# Substitutions in a nanobody against a STAS domain-containing protein

## The starting design

The starting design was a 121-residue nanobody that sat against helices and loops of its target, a STAS domain-containing protein. All structures and binding effects described here are computational predictions, and none was measured experimentally.

Target sequence: MKFKIDTKEKILIVHPEIPRLDVNLSVEFARSITDLPELKDRNLILDMALVPEIDEAGLMAILTVYQQQYDSRQSCAITGLNNTLTGILRESYEDLNITPTLAEAIDIVMMESLERELMEGEEW

Starting nanobody: DVQLVESGGGLVQAGGSLRLSCAASGFTLSRYTMYWGRQAPGKGREWVSDIWAKGGGTYYASSVKGRFTISRDNAKNTLYLQMNNLKPEDTALYYCVKIQFDAGGKPYFVWGQGTQVTVSS

Computed backbone of the complex, before any changes:
């Protein structure tokens, strides 16, 4: 699966570059991202701007990756989705980390990372 | 201004149940990770549970897992802690917590006033 990554100290930004995310690619999408060694101990940003077509299986693959980050006590944000896809995802969850811009996605995951550091590294 | 107001505490016998509420104002509760903490007499503060915003799930201290359930009602901007099978060691002041960032981007805790839970044997 074709994608680009941008690795920062606490964030991995993944830019899938595929014409359509559907049932044919959804397993490979989730596995390829979660198996990235650069993701270890990093928050994840999925920038979907270069994936113009996403069906229900594709949205479930995105949610699988998103939830796996939080299961590992790391954060995830999604950007580059159109309003229709955003609406569909939010029917399944009350308030997902979906942002209009990459800069907002970075801000959100960094805020959550600092919050986690406060909870884990300091006494209450 | 951010405010957190806890309620629902009281005196209950061991094995009983209580539901705590935390009414939030000054922010949209569903957009932030929310925490329950407690402080027993003569002890330090203790994390109890958290609920992550934006699909992030729920987590519990080992001492309460299986007995306590954190939840929220976004329409009411209210956080809940359902406490079942209460034990005397659950006796504490319970408070909900939000983390906020100062102008320099440094995180700090915002606490509610707390609600007292007393579990008698």
């Amino acid at each position: 699966m074709k994608f680009k990554i941008d690795t920062k100290e606490k964030i991995l930004i993944v830019h899938p570059e595929i014409p359509r995310l559907d049932v044919n690619l959804s397993v490979e999408f989730a596995r390829s991202i979660t198996d990235l060694p650069e993701l270890k101990d990093r928050n994840l940003i999925l920038d979907m701007a270069l994936v113009p077509e996403i069906d229900e299986a594709g949205l479930m693959a995105i949610l699988t990756v998103y939830q796996q980050q939080y299961d590992s006590r790391q954060s995830c944000a999604i950007t580059g989705l159109n309003n229709t896809l955003t609406g569909i995802l939010r029917e399944s969850y009350e308030d997902l980390n979906i942002t209009p811009t990459l800069a907002e996605a970075i801000d959100i995951v960094m805020m959550e990372s600092l919050e986690r550091e406060l909870m884990e590294g300091e006494e209450w | 201004d951010v405010q957190l107001v806890e309620s629902g505490g009281g005196l209950v016998q061991a094995g009983g149940s209580l539901r705590l509420s935390c009414a939030a104002s000054g922010f949209t509760l569903s957009r932030y990770t929310m925490y329950w903490g407690r402080q027993a007499p003569g002890k330090g503060r203790e994390w109890v549970s958290d609920i992550w915003a934006k699909g992030g799930g729920t987590y519990y201290a080992s001492s309460v897992k299986g007995r306590f359930t954190i939840s929220r009602d976004n329409a009411k901007n209210t956080l809940y802690l359902q406490m079942n099978n209460l034990k005397p060691e659950d006796t504490a002041l319970y408070y909900c917590v939000k983390i906020q960032f100062d102008a320099g981007g440094k995180p700090y805790f915002v606490w509610g006033q707390g609600t007292q839970v007393t579990v008698s044997s």

Numbering runs sequentially along each chain and follows no antibody scheme.

The binder's CDR3 residues Ile99, Phe101, Pro107 and Phe109 covered a nonpolar helical face formed by target Met111, Leu114, Leu118 and Met119. Nearby, CDR1 Tyr35 hydrogen-bonded to target Glu115, while framework Arg45, Trp47 and Trp111 gathered around target Trp124.

CDR2 met a more polar surface. Its Asp50 paired with target Arg73, Trp52 lay against target Glu112 and Arg116, Lys54 reached the target loop from Asp95 to Asn97, and Tyr59 hydrogen-bonded to the backbone of target Tyr70.

## K54S

In the model, K54S in CDR2 rendered the binder far less sticky toward the target. Lys54 had rested against target Asp95, Leu96 and Asn97, with its backbone hydrogen-bonded to Tyr66 and Asp95. The mutant could not be placed reliably. Serine offers the same backbone groups, so its short reach toward the target loop may have been the problem. The starting design remained the running best.

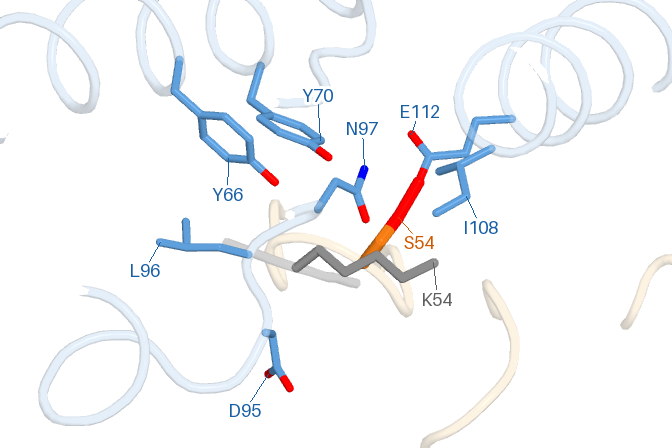
K54S, with the old side chain in gray, the new one in orange, and target residues including Tyr66, Asp95 and Asn97 in blue. Here and below, any dashes link polar atoms that lie close in one sampled model; the description keeps to bonds found in a majority of the models.

## F109V

Given F109V in CDR3, predicted binding dropped, and the substitution was set aside. The phenylalanine ring had contacted target Leu118, Met119 and Trp124. Valine is also nonpolar, but branches close to the backbone, a shape that perhaps suited this site poorly. With no trustworthy model of the mutant complex, the cause stayed uncertain.

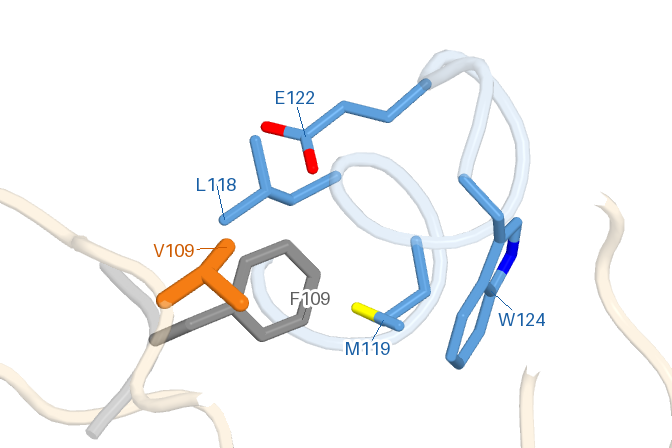
F109V beside target Leu118, Met119 and Trp124.

## G105L

Relative to the running best, the CDR3 substitution G105L reduced predicted binding and was not kept. Gly105 had only grazed target Leu114, and the mutant's position on the target was uncertain. Since there was little contact to lose, the loop may have needed glycine's small size or backbone freedom.

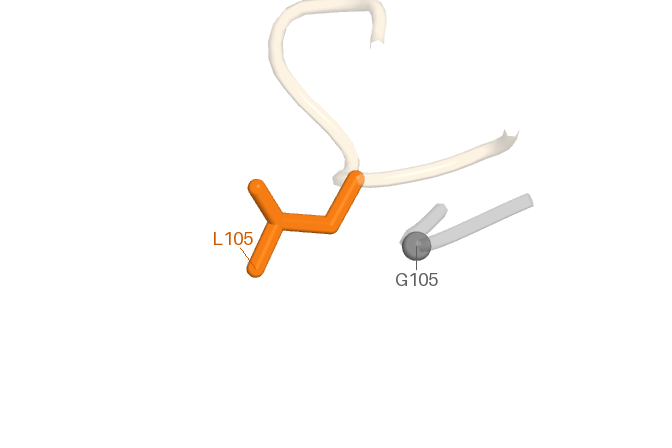
G105L, with no target residue near enough to be drawn.

## K54T

When the binder carried K54T, its computed affinity fell sharply, leaving the running best unchanged. No dependable bound arrangement emerged. Threonine, like serine, has a short hydroxyl-bearing side chain, and probably could not replace lysine's packing along target Asp95, Leu96 and Asn97.

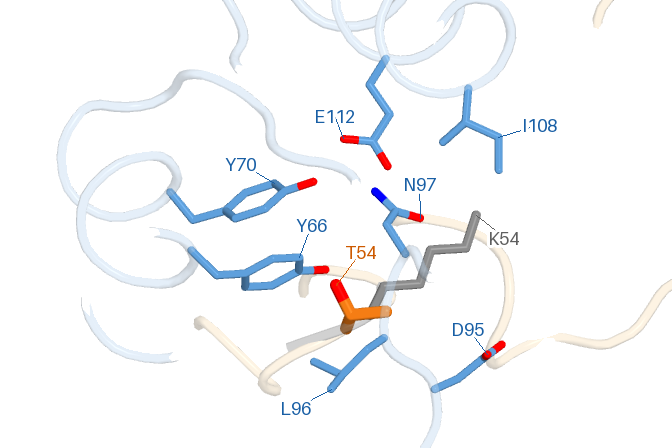
K54T laid onto the earlier design's pose, near target Tyr66, Asp95, Leu96 and Asn97.

## I99K

I99K in CDR3 made the binder less sticky in the prediction and was discarded. Ile99 had nestled against target Glu115, Leu118 and Met119. Lysine could in principle pair with the glutamate, but the mutant gave no reliable structure to support that. Placing a charge against leucine and methionine plausibly cost more than it returned.

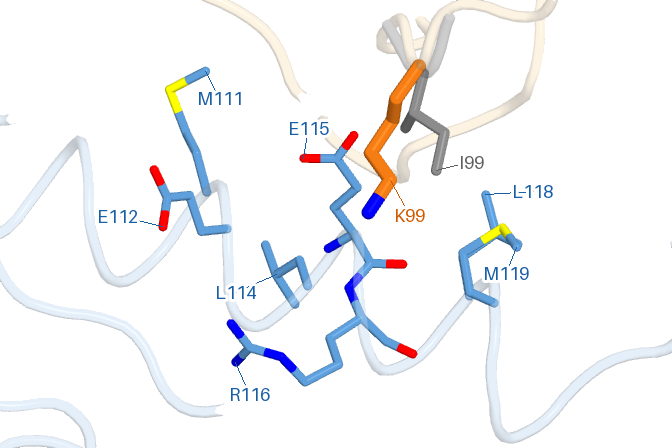
I99K superimposed on the earlier design's pose, among target Glu115, Leu118 and Met119.

## I99V

With I99V, modelled binding rose. Valine kept isoleucine's contacts with target Glu115 and Leu118 but no longer reached Met119. It preserves the branched, nonpolar character with one less carbon, so it may have fitted more comfortably against the helix. This mutant became the running best.

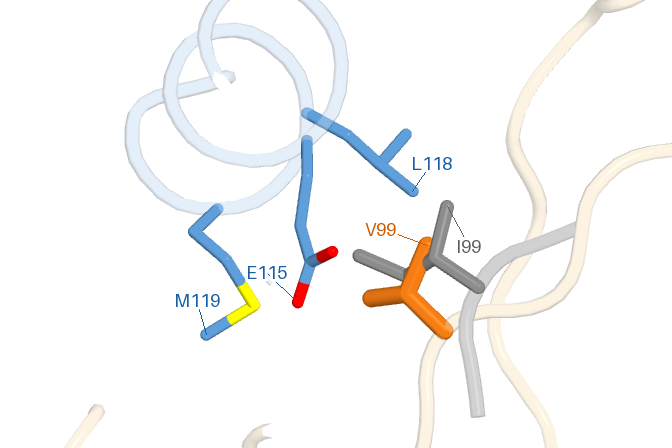
I99V facing target Glu115, Leu118 and Met119.

## F109P

The effect of F109P on predicted binding was to improve it greatly. In the running best, Phe109 had pressed against target Leu118 and Met119, whereas proline merely brushed Leu118 and Trp124. Elsewhere, binder Val97 and Val99 gained contact with target Met119, and binder Arg45 formed a hydrogen bond to the backbone of target Trp124, although binder Trp47 lost touch with that tryptophan.

Removing the ring may have let neighbouring residues settle onto the target. Smaller size alone could not be the explanation, because valine had fared worse here, so shape probably mattered too. F109P was carried forward with I99V.

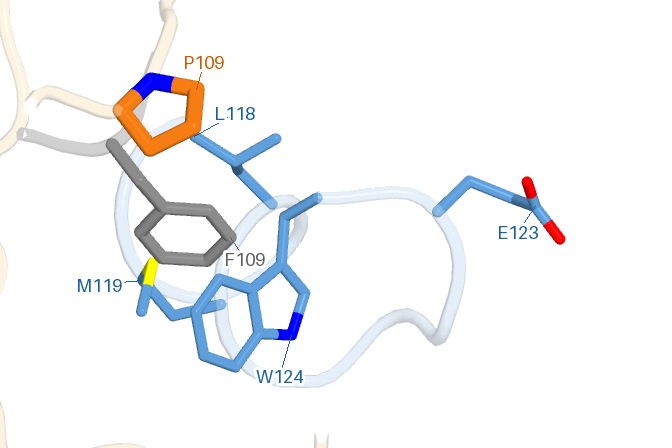
F109P alongside target Leu118, Met119 and Trp124.

## W52Y

When the binder carried W52Y in CDR2, its expected affinity held about steady. Trp52 had by now been lying against target Tyr70, Glu112 and Arg116. Tyrosine retained the Tyr70 and Glu112 contacts, lost Arg116 and added a hydrogen bond to Glu112. The gain and loss may have cancelled, and the running best stood.

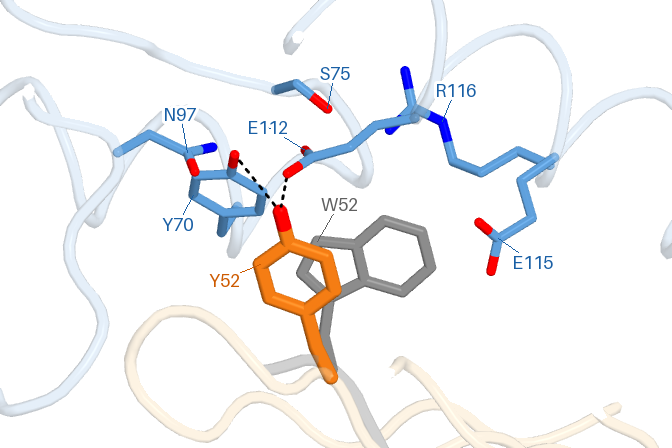
W52Y near target Tyr70, Glu112 and Arg116.

## W52N

W52N rendered the binder stickier toward the target, according to the model. Of tryptophan's target partners, asparagine kept only Tyr70, giving up Glu112 and Arg116. Binder Lys54 also lost a hydrogen bond to target Asn97.

These losses did not explain the improvement. One possibility is that a compact amide left the charged target side chains more accessible to water. W52N joined I99V and F109P in the running best.

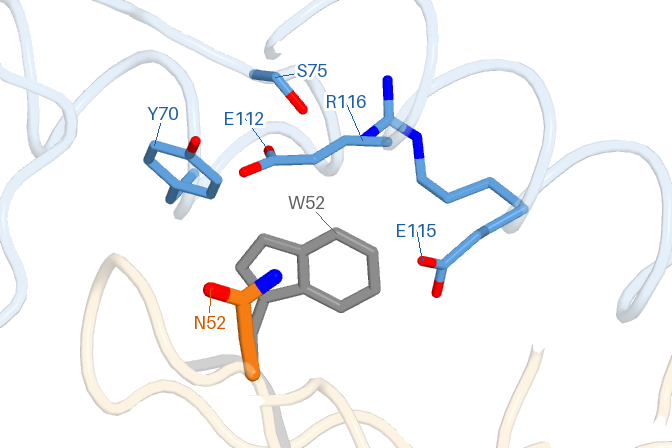
W52N with target Tyr70, Glu112 and Arg116.

## P107G

Given P107G in CDR3, computed binding dropped steeply, so proline was retained. Its ring had sat against target Leu114 and Leu118, while glycine scarcely reached Leu118. The hydrogen bond to target Glu115 passed from binder Tyr35 to Thr33. Binder Tyr35 and Trp47 gained contact with target Trp124, but binder Arg45 lost its hydrogen bond there. Proline likely supplied both a nonpolar surface and loop stiffness, neither of which glycine offers.

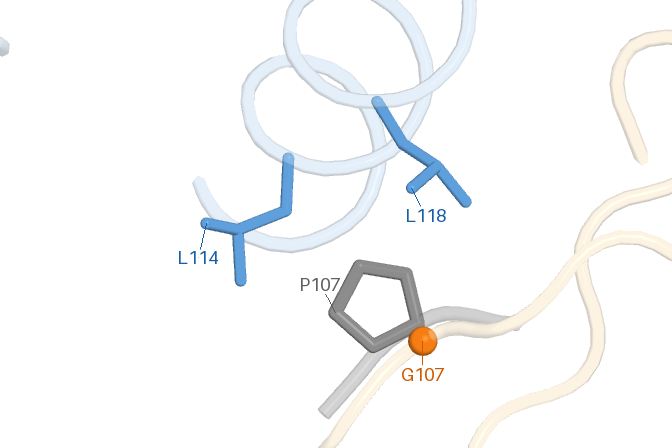
P107G opposite target Leu114 and Leu118.

## V99R

Compared with the running best, V99R greatly reduced predicted binding and was not adopted. Val99 had fitted against target Glu115, Leu118 and Met119, while the arginine mutant had no convincing placement. As with lysine, a long, charged side chain seemed ill suited to this largely nonpolar spot, despite the nearby glutamate.

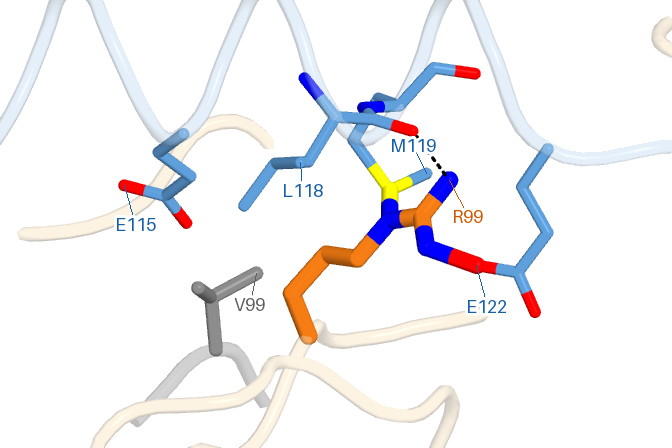
V99R among target Glu115, Leu118, Met119 and Glu122.

## P109A

With the binder carrying P109A, modelled affinity stayed roughly level, and the running best kept proline. Alanine exchanged proline's faint contacts with target Leu118 and Trp124 for firmer contact with Trp124. The tie suggested that a compact side chain without valine's branching was sufficient, and that proline's backbone constraint was dispensable.

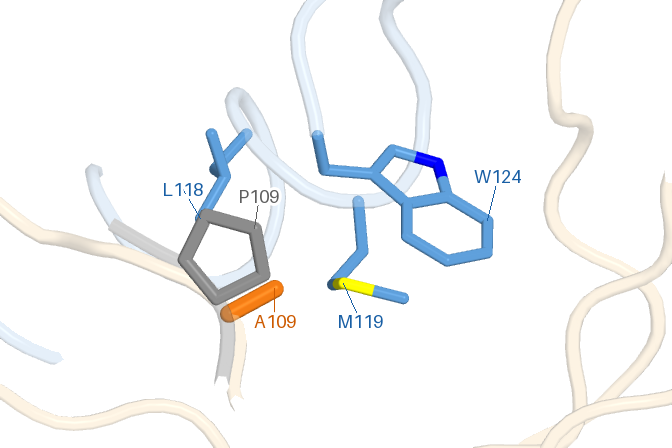
P109A next to target Leu118, Met119 and Trp124.

## K54H

K54H left the binder about as sticky as before in the prediction, and lysine stayed. Histidine preserved Lys54's backbone hydrogen bond to target Tyr66 and its packing against Asn97. It added hydrogen bonds to target Asn97 and the Asp95 backbone, while binder Trp47 gained contact with target Met119.

Histidine apparently had the reach that serine and threonine lacked. Its extra hydrogen bonds brought no clear benefit, perhaps because they replaced bonds to water.

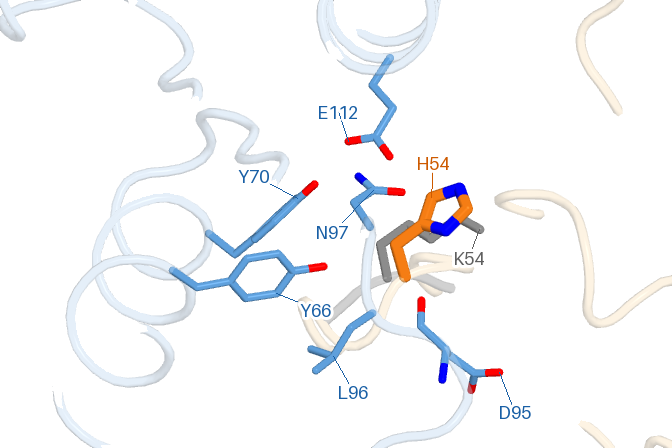
K54H beside target Tyr66, Asp95 and Asn97.

## D50S

Predicted binding fell a long way with D50S in CDR2, which was not carried forward. Asp50 had formed a salt bridge with target Arg73, and the mutant's binding arrangement could not be established. Serine is shorter and uncharged, so loss of that ion pair was the likely cause.

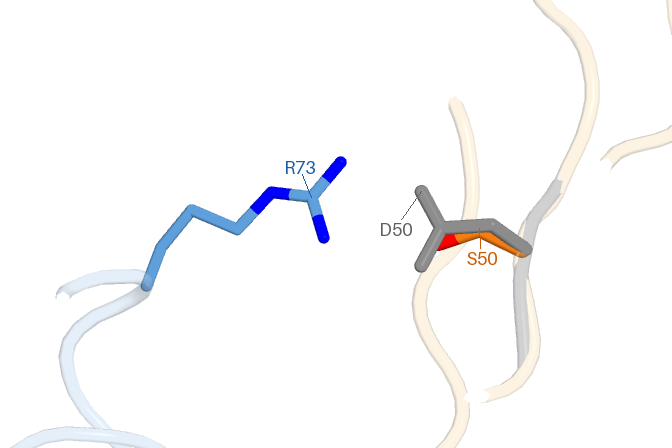
D50S laid onto the earlier design's pose, with target Arg73.

## G55N

What G55N in CDR2 did to computed binding was reduce it, so the running best kept glycine. Gly55 had only skimmed target Gln67, whereas asparagine lay against Gln67 and Tyr70. Binder Lys54 gained a hydrogen bond to target Asn97 and contact with Glu112. Farther away, binder Tyr35 replaced Phe101 in packing against target Glu115, and binder Arg45 lost its hydrogen bond to target Trp124. The added side chain may have shifted the binder, buying local contact at the expense of the wider fit.

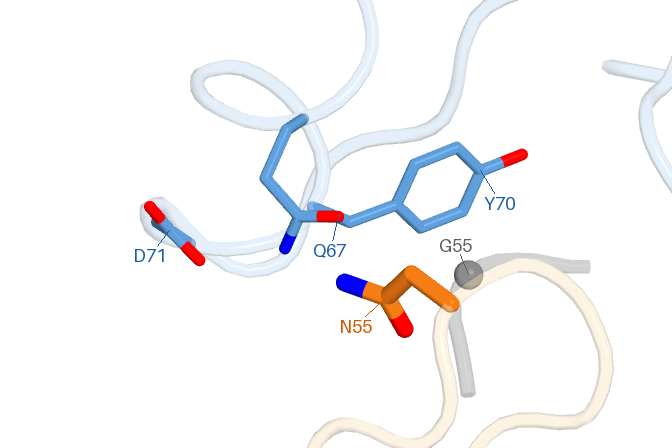
G55N near target Gln67, Tyr70 and Asp71.

## The final design and what the target wants

The best design overall combined W52N, I99V and F109P, and was predicted to bind far better than the start.

Final nanobody: DVQLVESGGGLVQAGGSLRLSCAASGFTLSRYTMYWGRQAPGKGREWVSDINAKGGGTYYASSVKGRFTISRDNAKNTLYLQMNNLKPEDTALYYCVKVQFDAGGKPYPVWGQGTQVTVSS

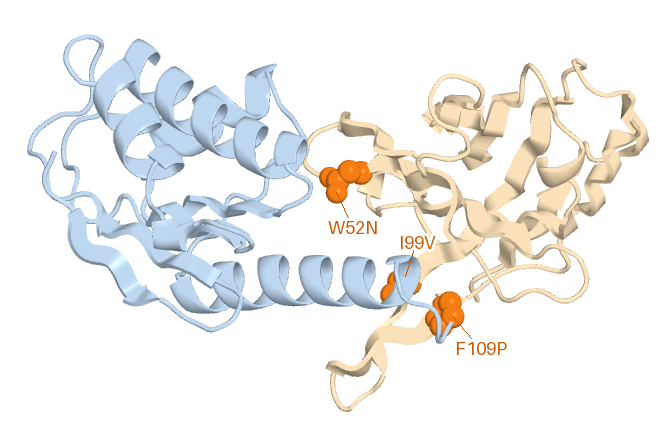
The whole final complex, with the target in pale blue, the binder in pale orange and the side chains that differ from the start as orange spheres.

Along the target's Leu114, Leu118 and Met119, the predictions favored compact, nonpolar binder residues: valine at 99, proline at 107, and proline or alanine at 109. On the polar side, they favored binder Asp50 opposite target Arg73, asparagine over an aromatic ring at binder position 52, and lysine or histidine at 54 to reach target Asn97. Binder Tyr35, Arg45, Trp47, Tyr59, Val97 and Phe101 also formed part of the final interface, but were never varied.

The predictions disfavored serine at binder position 50, short hydroxyl side chains at 54, long positive ones at 99, glycine at 107, and phenylalanine or valine at 109. They also favored keeping binder Gly55 and Gly105, although only one replacement was tried at each.